# Editing a nanobody against a helix-turn-helix domain-containing protein

A helical glutamate sits at the heart of the site on our target, a helix-turn-helix domain-containing protein. The starting nanobody meets this acidic residue with hydrogen bonds from both a tyrosine and its own backbone. Every complex described here is a model, and every outcome is a prediction drawn from such models rather than a measurement.

Target sequence: MEKYLTSNSVCEMFHISKRTLNRWQEKTPWGVPFPAPAFGSDGGTMKRYLTTEVIAWEEKCQVSEPVKKAI

Starting nanobody: EVQLVESGGGVVQPGRSLRLSCAASGFTISGYYMHWVRQAPGKGLEWIGNILKLGSTKYNPSLKSLVTISRDDSTNTLYLQMNSLRAEDTAIYYCARDDTIGPGSYNLEYFDSWGKGTLVTVSS

Predicted structure:
């Protein structure tokens, strides 16, 4: 597992656009903002996200009731 | 075509362990949230747990100590390890693909692909 993910890798993994990824920096539907890049910017060095922080974000988003009954 | 095929079910004695497999085809299994669900005779569907895109797992609190979900990306296969099986674990076990974008709470209505299930009978 690589230490960093690029914006392209994150977008491919979650099936989202870069525009959506930018919105996730502020908030997501699951109440936990996506981690900020470890370094990089839109106008500078390519954004890099720590893989460990993305893992933790996935885990945090799934803290509400994980079980729902279906008919 | 997206397909999920469960295998490994059968008759087992109480107290024993069993590992179920779910072979996926038509898609890359790590690109989706994958779930195990079971249905005991005469009962509704019971969510067992899932595995997230980066490999973290979450379980139904009532089953947490008895089950382990894993994924082998090289063979595109999902696994359910069940330990210390009891008669009440007798059920049809299904794997399912969740097409939600993010990792929030699951909803069975968003499971867009299901296997046909594999029957596990725990009996002496």
């Amino acid at each position: 597992m690589e230490k960093y993910l690029t914006s392209n890798s994150v977008c491919e993994m979650f099936h989202i656009s870069k525009r959506t990824l930018n919105r996730w920096q502020e908030k997501t539907p699951w109440g936990v903002p996506f981690p900020a890049p470890a370094f990089g910017s839109d106008g500078g060095t390519m954004k890099r996200y720590l893989t460990t922080e993305v893992i933790a974000w996935e885990e945090k988003c799934q803290v509400s009731e994980p079980v729902k009954k279906a008919i | 075509e997206v397909q999920l095929v469960e295998s490994g079910g059968g008759v087992v004695q109480p107290g024993r362990s069993l590992r179920l497999s779910c072979a996926a085809s038509g898609f890359t299994i790590s690109g989706y949230y994958m779930h195990w669900v079971r249905q005991a005779p005469g009962k509704g569907l019971e969510w067992i747990g899932n595995i997230l895109k980066l490999g973290s797992t979450k379980y139904n609190p009532s089953l947490k100590s008895l089950v382990t979900i894993s994924r082998d990306d090289s063979t595109n296969t999902l696994y359910l390890q069940m330990n210390s099986l009891r008669a009440e674990d007798t059920a049809i076990y299904y794997c399912a693909r969740d097409d939600t974008i993010g990792p929030g709470s699951y909803n069975l209505e968003y499971f867009d692909s299901w296997g046909k299930g594999t029957l596990v009978t725990v009996s002496s």

Numbering runs sequentially along each chain, without an antibody scheme. The glutamate is target Glu58, and its hydrogen-bond partners are binder Tyr33, Lys53 and Leu54. Of the nanobody's three binding loops, CDR1 also reaches target His15, CDR2 covers target Met13, Phe14 and the helix from Val54 to Gln62, and CDR3 meets target Trp24, Trp30 and Trp57.

Each candidate is made from the running best and compared with it, beginning with the starting design. Edited residues always belong to the binder.

## Candidate 1: Thr100→Arg and Gly104→Arg

With Thr100→Arg and Gly104→Arg in CDR3, the design ranks lower. Thr100 has no stable contact, while Gly104 grazes target Trp30, Cys61 and Gln62. An arginine may be too bulky in place of that glycine, but the variant cannot be placed reliably on the target, so its new contacts are unknown.

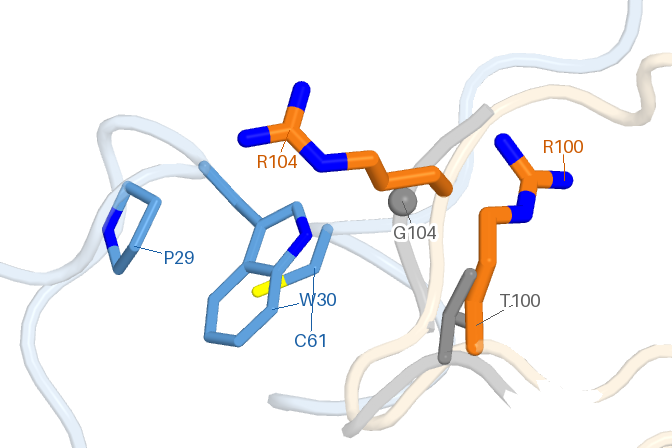
Gly104→Arg and Thr100→Arg, with old side chains in gray, new ones in orange, and target Pro29, Trp30 and Cys61 in blue. Throughout, dashed lines are the polar contacts of just the one model drawn; a bond that most other predictions lack is treated as absent in the text.

## Candidate 2: Asn50→Asp, Leu52→Met and Leu54→Phe

The calculation disfavors the CDR2 edits Asn50→Asp, Leu52→Met and Leu54→Phe. Beforehand, Asn50 hydrogen-bonds to target Gln62, Leu52 rests against target Glu58 and Gln62, and Leu54 fits against target Met13, Val54 and Ile55. No dependable complex emerges afterward. Added negative charge near an acidic helix could be responsible, as could a rigid ring on a patch that accommodates leucine.

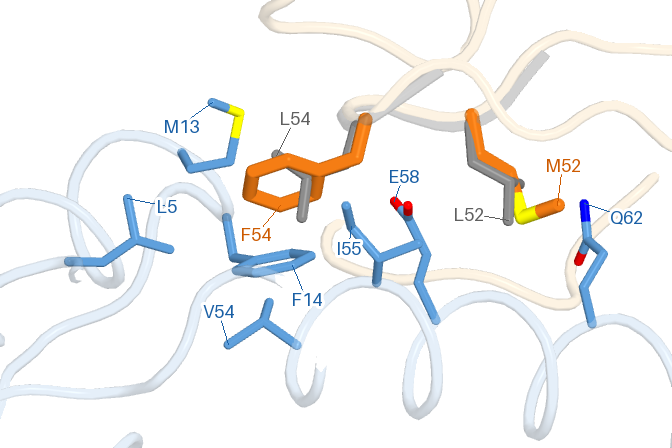
Leu54→Phe and Leu52→Met beside target Met13, Val54, Ile55, Glu58 and Gln62.

## Candidate 3: Leu54→Ala and Gly102→Phe

Leu54→Ala in CDR2 with Gly102→Phe in CDR3 is expected to give a much weaker binder. Alanine is probably too short to cover leucine's hydrophobic patch, and phenylalanine adds bulk where glycine only brushes target Trp30. The variant's placement is uncertain, and either edit could be costly.

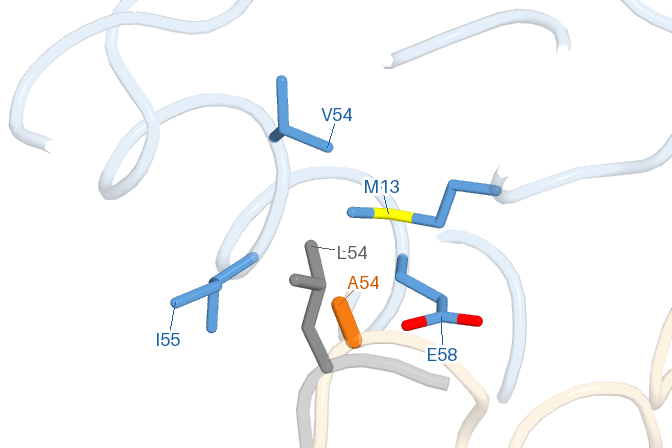
Leu54→Ala among target Met13, Val54, Ile55 and Glu58.

## Candidate 4: Leu54→Lys, Gly102→Phe and Tyr106→Asp

Combining Leu54→Lys, Gly102→Phe and Tyr106→Asp is predicted to be strongly deleterious. Charged residues replace both the leucine on the hydrophobic patch and a CDR3 tyrosine lying against target Pro66 and Val67. The model finds no convincing arrangement. Lost nonpolar contact is a plausible cause, though Gly102→Phe, shared with the previous candidate, is also suspect.

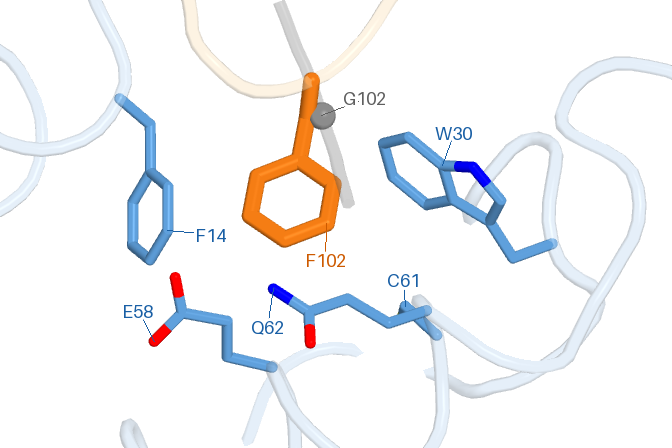
Gly102→Phe near target Phe14, Trp30, Cys61 and Gln62.

## Candidate 5: Thr100→Arg and Pro103→Arg

With Thr100→Arg and Pro103→Arg in CDR3, the design ranks higher and becomes the running best. Pro103 had lain against target Trp30, Trp57, Glu58 and Cys61, whereas Arg103 only skims Trp30. Arg100 gains just a glancing contact with target Gln62.

The arginines' own contacts therefore do not explain the gain, but their neighbors change. Binder Ile101 now covers much of the surface that proline held, Asp99 gains a hydrogen bond to target His15, and Tyr33 and Leu52 add contact with target Glu58 and Glu59, respectively. Framework Trp47 leaves target Pro66. Removing proline's backbone constraint may let the loop settle differently, although neither edit is tested alone.

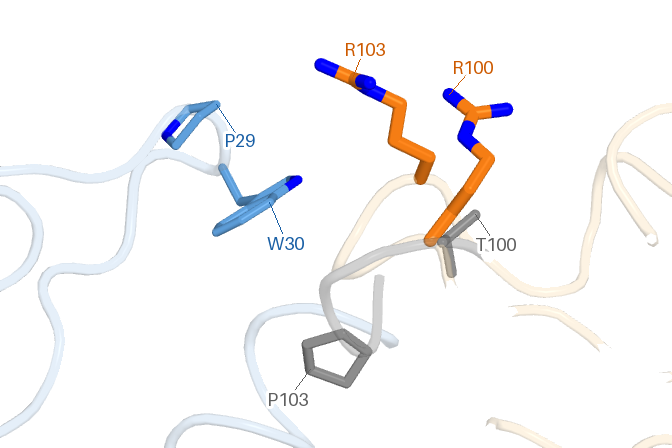
Pro103→Arg and Thr100→Arg near target Pro29 and Trp30, with the old binder laid onto the new pose.

## Candidate 6: Ile101→Phe and Gly104→Thr

The CDR3 pair Ile101→Phe and Gly104→Thr is heavily disfavored by the calculation. Ile101 nestles among target Phe14, Trp24, Trp30, Trp57 and Cys61, and its backbone hydrogen-bonds to Trp30. Gly104 has no lasting contact. Without a trustworthy new complex, we can only infer that the ring fits poorly or that threonine restricts a turn needing glycine's flexibility.

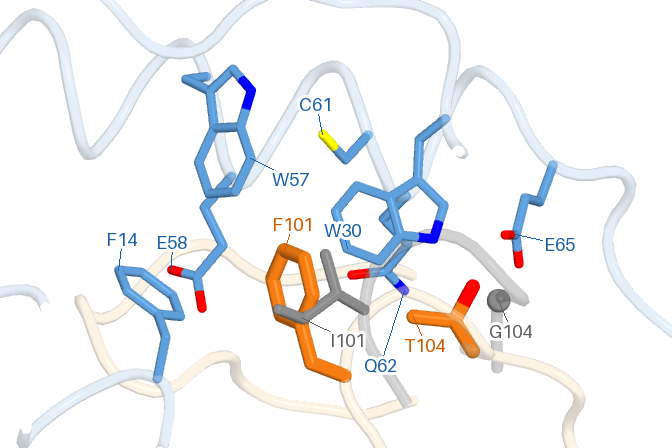
Ile101→Phe and Gly104→Thr with target Phe14, Trp30, Trp57 and Cys61.

## Candidate 7: Asp99→Ser and Ser105→Lys

A much weaker binder is expected from Asp99→Ser and Ser105→Lys, both in CDR3. Asp99 hydrogen-bonds to target His15, while Ser105 has no regular partner. The variant's position is unresolved, but a shorter, neutral serine may fail to keep the histidine bond.

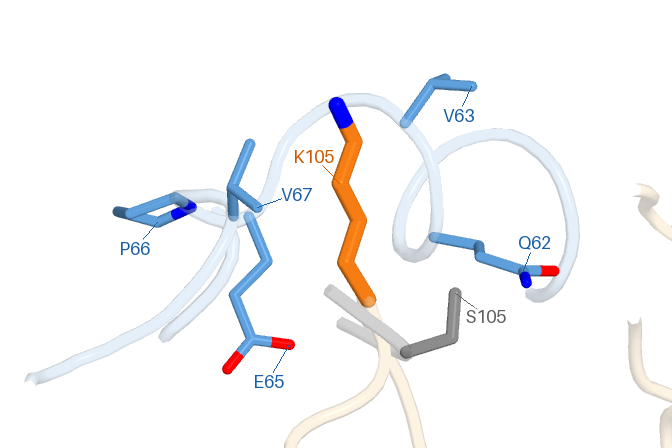
Ser105→Lys near target Gln62, Val63, Glu65 and Pro66.

## Candidate 8: Tyr33→Asn, Lys58→Phe and Ile101→Met

Tyr33→Asn, Lys58→Phe and Ile101→Met, one in each loop, together rank lower. The nanobody shifts, and Asn33 scarcely reaches target Glu58, losing tyrosine's hydrogen bond. Binder Phe58 meets target Glu59 and Gln62, where the lysine had no steady partner. Met101 stays in the aromatic patch but trades target Trp24 and Cys61 for Glu58.

Elsewhere, Ser105 gains a hydrogen bond to target Gln62 and Leu52 leaves target Glu59. The new contacts apparently do not repay those lost.

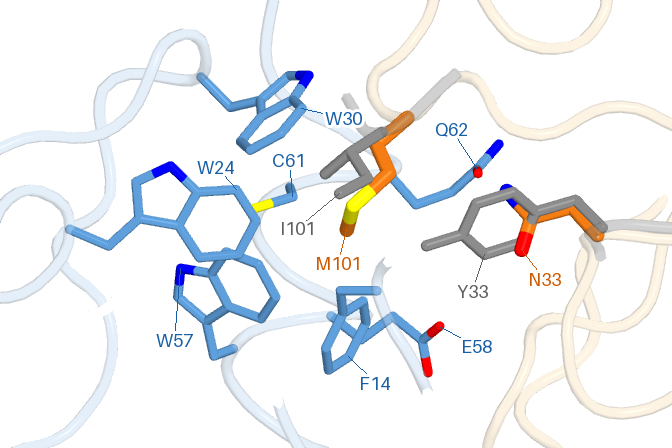
Ile101→Met and Tyr33→Asn with target Trp24, Trp30, Trp57 and Glu58.

## Candidate 9: Tyr32→Arg, Tyr33→Asn and Leu52→Asn

The prediction for Tyr32→Arg, Tyr33→Asn and Leu52→Asn is strongly deleterious. In the running best, Tyr32 leans on target His15, Tyr33 bonds to target Glu58, and Leu52 spans target Glu58, Glu59 and Gln62. The new contacts cannot be read with confidence. Small polar replacements may forfeit useful packing, since even glutamate and glutamine offer nonpolar carbon along their side chains.

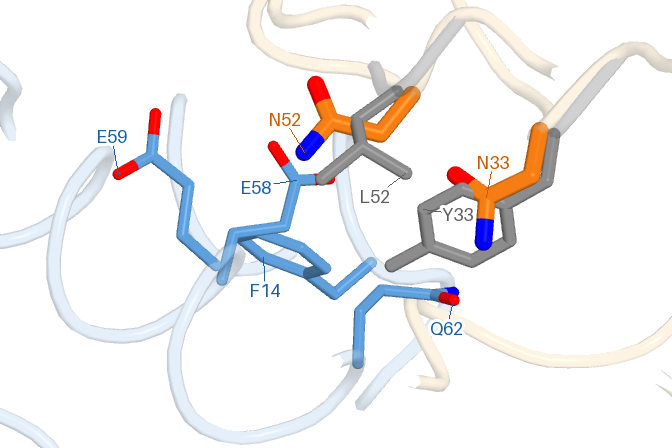
Leu52→Asn and Tyr33→Asn near target Glu58, Glu59 and Gln62, with the variant laid onto the earlier pose.

## Candidate 10: Gly31→Asn and Leu52→Ala

The design carrying Gly31→Asn and Leu52→Ala ranks far lower. Gly31 in CDR1 lightly touches target Met13 and His15, so asparagine might crowd that edge. Alanine would remove most of Leu52's reach across the target helix. Both explanations are tentative because the variant has no well-defined placement.

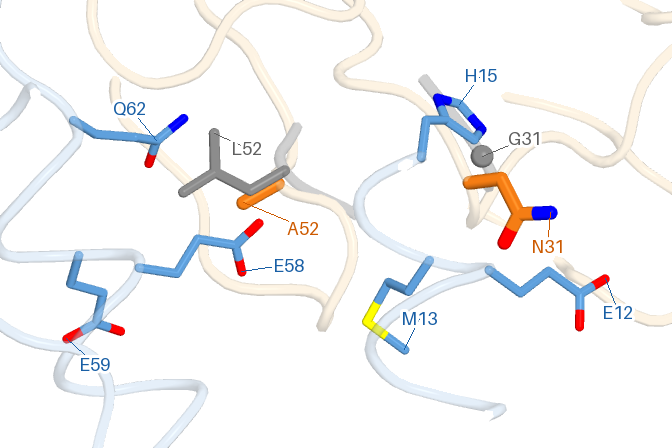
Leu52→Ala and Gly31→Asn with target Met13, His15, Glu58 and Gln62.

## Candidate 11: Asn50→Gln, Lys58→Asn and Ile101→Leu

Asn50→Gln, Lys58→Asn and Ile101→Leu are together expected to give a stronger binder, and all are carried forward. Asn50 by now only grazes target Gln62, whereas the longer Gln50 lies against it and forms a hydrogen bond. Binder Asn58 touches the same residue lightly. Leu101 keeps the backbone bond to target Trp30 and contact with Trp30 and Cys61, while exchanging target Phe14, Trp24 and Trp57 for Glu58 and Gln62.

The nanobody shifts as well. The backbones of Gly102 and Arg103 gain hydrogen bonds to target Gln62, and that of Gly31 bonds to target His15. Tyr33 loses its packing against target Glu58 but keeps the hydrogen bond. The network around Gln62 plausibly explains the gain, with credit belonging to the edits as a set.

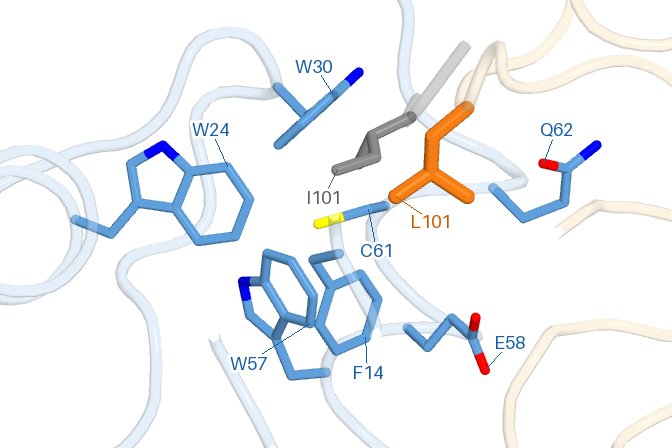
Ile101→Leu among target Phe14, Trp30, Glu58, Cys61 and Gln62.

## Candidate 12: Leu52→His, Ser56→Asp and Arg100→Lys

The calculation strongly disfavors Leu52→His, Ser56→Asp and Arg100→Lys. Ser56 in CDR2 hydrogen-bonds to target Glu59, so aspartate would likely bring like charges together. Histidine may also fit poorly where Leu52 covers target Glu58 and Gln62, while Arg100 has little contact to lose. No reliable complex is available to check these ideas.

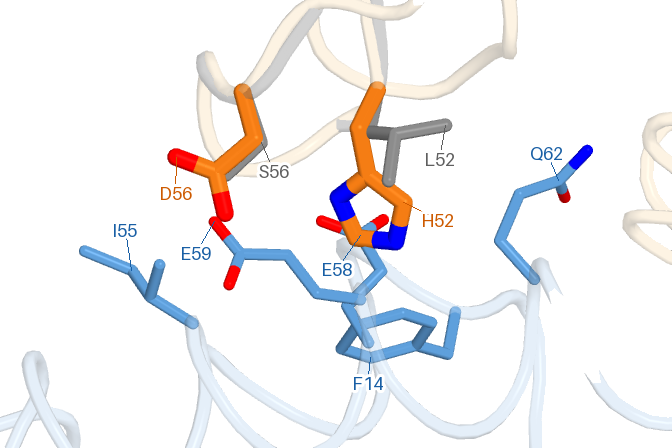
Leu52→His and Ser56→Asp near target Glu58, Glu59 and Gln62, with the variant superimposed on the earlier pose.

## Candidate 13: Ser56→Arg, Asp99→Ser and Ser105→Trp

With Ser56→Arg, Asp99→Ser and Ser105→Trp, the nanobody is expected to bind much more weakly. The replaced residues hydrogen-bond to target Glu59, His15 and Gln62, respectively, and disrupting those bonds may be why no clear binding mode appears. Arginine could in principle pair with the glutamate, but it does not rescue this combination.

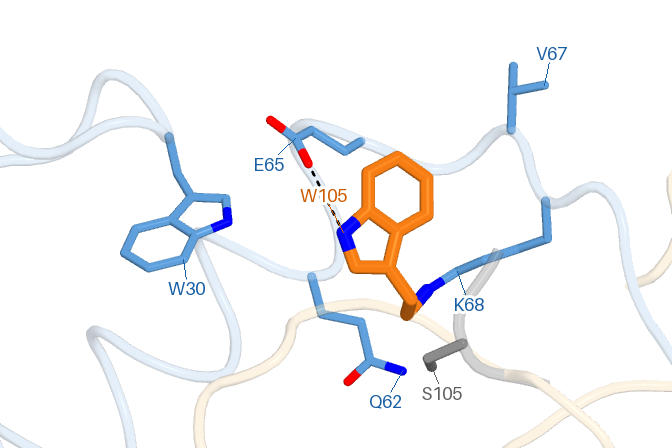
Ser105→Trp near target Trp30, Gln62, Glu65 and Val67.

## Candidate 14: Lys53→Arg and Leu101→Ile

Lys53→Arg with Leu101→Ile ranks far below the running best. Lys53 in CDR2 lies along target Met13 and Phe14, hydrogen-bonds to the Met13 backbone, and uses its own backbone to hold target Glu58. Arginine keeps the charge, but its broad, flat tip may not suit that geometry. Isoleucine could also disturb Leu101's fit beside target Trp30, and the variant is too uncertainly placed to separate these effects.

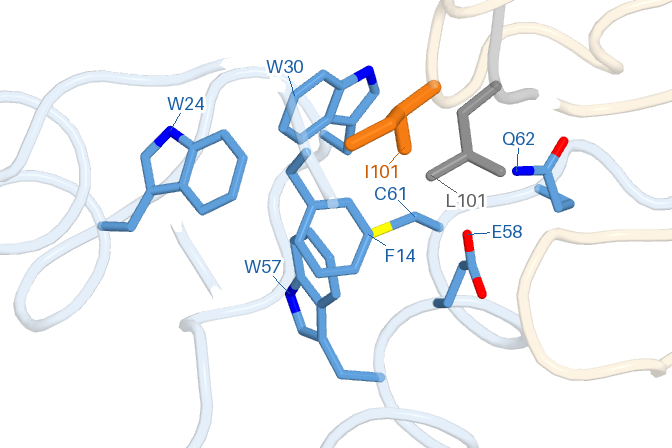
Leu101→Ile with target Trp24, Trp30, Trp57 and Cys61.

## Candidate 15: Gly31→Leu, Ser56→Lys and Leu101→Tyr

Gly31→Leu, Ser56→Lys and Leu101→Tyr are predicted to be highly deleterious together. Each enlarges a residue that already hydrogen-bonds to the target, at His15, Glu59 and Trp30, respectively. Crowding is a reasonable inference, though the model offers no credible new interface.

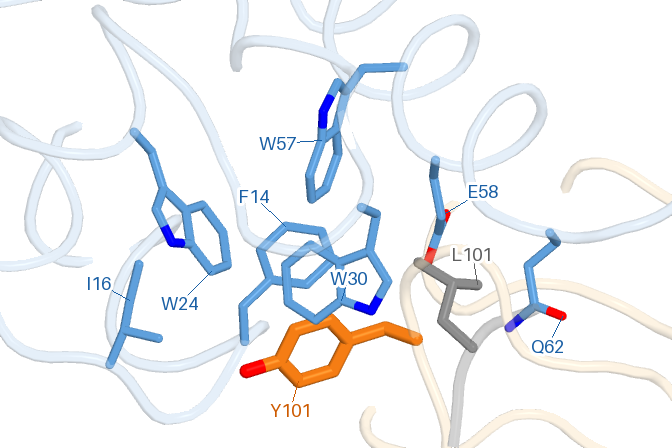
Leu101→Tyr among target Phe14, Ile16, Trp24, Trp30 and Trp57.

## Candidate 16: Leu54→His and Arg103→Val

The pair Leu54→His and Arg103→Val is sharply disfavored by the calculation. Histidine brings polarity to the hydrophobic patch of target Met13, Val54 and Ile55. In the running best, Arg103 makes backbone-to-backbone hydrogen bonds with target Gln62 and Ser64, bonds to the backbone of target Val63, and rests on target Glu65. A short, branched valine probably cannot reproduce all of this, although its contacts remain undetermined.

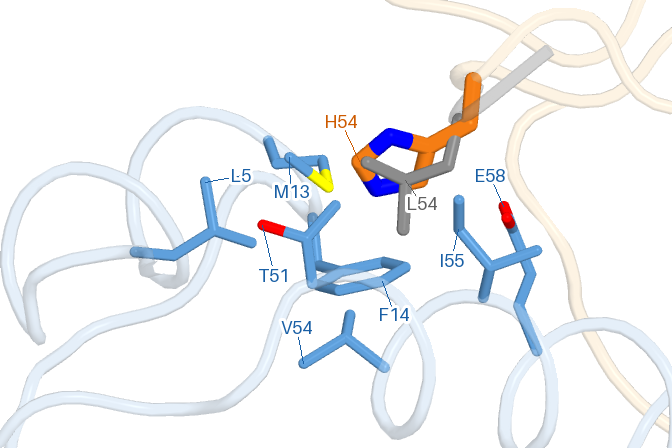
Leu54→His beside target Leu5, Met13, Val54, Ile55 and Glu58.

## Candidate 17: Leu101→Ile and Ser105→Gly

Leu101→Ile with Ser105→Gly is predicted to be roughly neutral, so the running best stays. Ile101 retains target Trp30 and Cys61 and picks up Trp24 in place of Glu58 and Gln62. Binder positions 50, 103 and 105 lose hydrogen bonds to target Gln62, and Arg103 also loses its backbone bond to target Ser64. Tyr33 may compensate by settling against target Glu58 and Gln62.

Isoleucine's tolerance here points toward Lys53→Arg as the likelier problem in candidate 14.

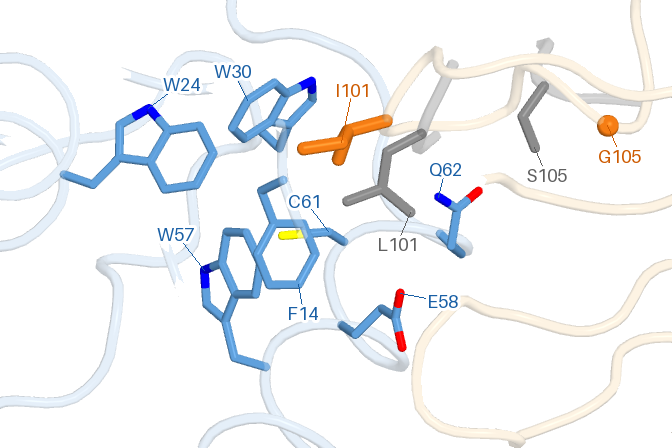
Leu101→Ile and Ser105→Gly with target Trp24, Trp30, Cys61 and Gln62.

## Candidate 18: Gln50→Asn, Lys53→Arg and Gly104→Arg

A far weaker binder is expected from Gln50→Asn, Lys53→Arg and Gly104→Arg. Asparagine shortens the reach toward target Gln62, one arginine replaces the lysine fitted to target Met13 and Phe14, and another replaces a flexible glycine with no steady partner. The complex is again poorly defined. Both arginine edits appear in earlier disfavored candidates, which raises suspicion without isolating either.

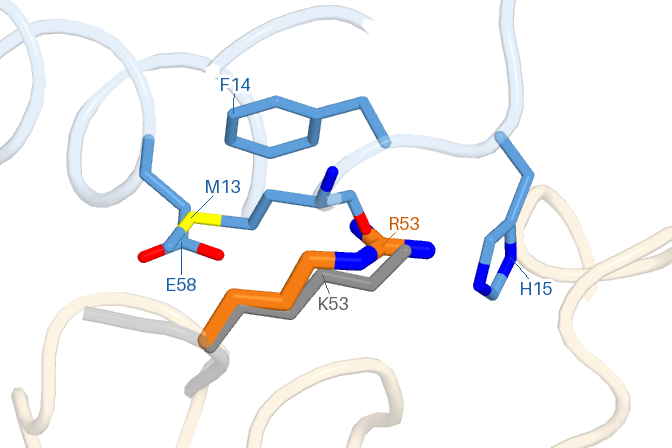
Lys53→Arg near target Met13, Phe14, His15 and Glu58, with the variant laid onto the earlier pose.

## The overall best design

Candidate 11 is the overall best, carrying Asn50→Gln, Lys58→Asn, Thr100→Arg, Ile101→Leu and Pro103→Arg. It ranks far higher than the start, and its interface is predicted with moderate confidence.

Final nanobody: EVQLVESGGGVVQPGRSLRLSCAASGFTISGYYMHWVRQAPGKGLEWIGQILKLGSTNYNPSLKSLVTISRDDSTNTLYLQMNSLRAEDTAIYYCARDDRLGRGSYNLEYFDSWGKGTLVTVSS

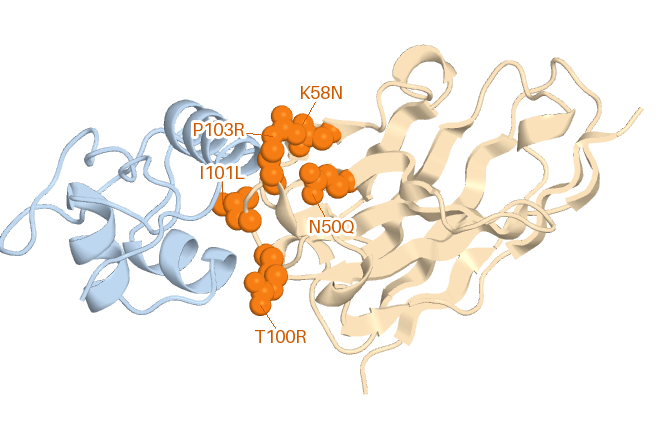
The whole final complex, with the target pale blue, the binder pale orange, and side chains that differ from the start as orange spheres.

## What this target wants from a binder

The predictions favor a binder that surrounds target Glu58 and Gln62 with hydrogen bonds and covers the nonpolar patches nearby. Binder Tyr33 and the backbones of Lys53 and Leu54 hold the glutamate, while Gln50, Ser105 and the backbones of Gly102 and Arg103 hold the glutamine. A small polar Ser56 suits target Glu59, and binder Gly31, Tyr32 and Asp99 engage target His15.

For packing, the models favor medium aliphatic side chains: leucine at binder positions 52 and 54, and leucine or, in some settings, isoleucine at 101 beside target Trp30. They also favor keeping lysine at binder position 53 and a long arginine at 103.

Because the edits come in groups, the warnings are inferences. The calculation disfavors designs that put aromatic rings at binder position 101, enlarge the glycines at 31, 102 or 104, place a charge at 56, or replace Tyr33, Leu52, Lys53, Leu54 or Asp99. At this site, the predictions appear to reward side-chain shape and hydrogen-bond geometry more than added bulk or simple charge matching.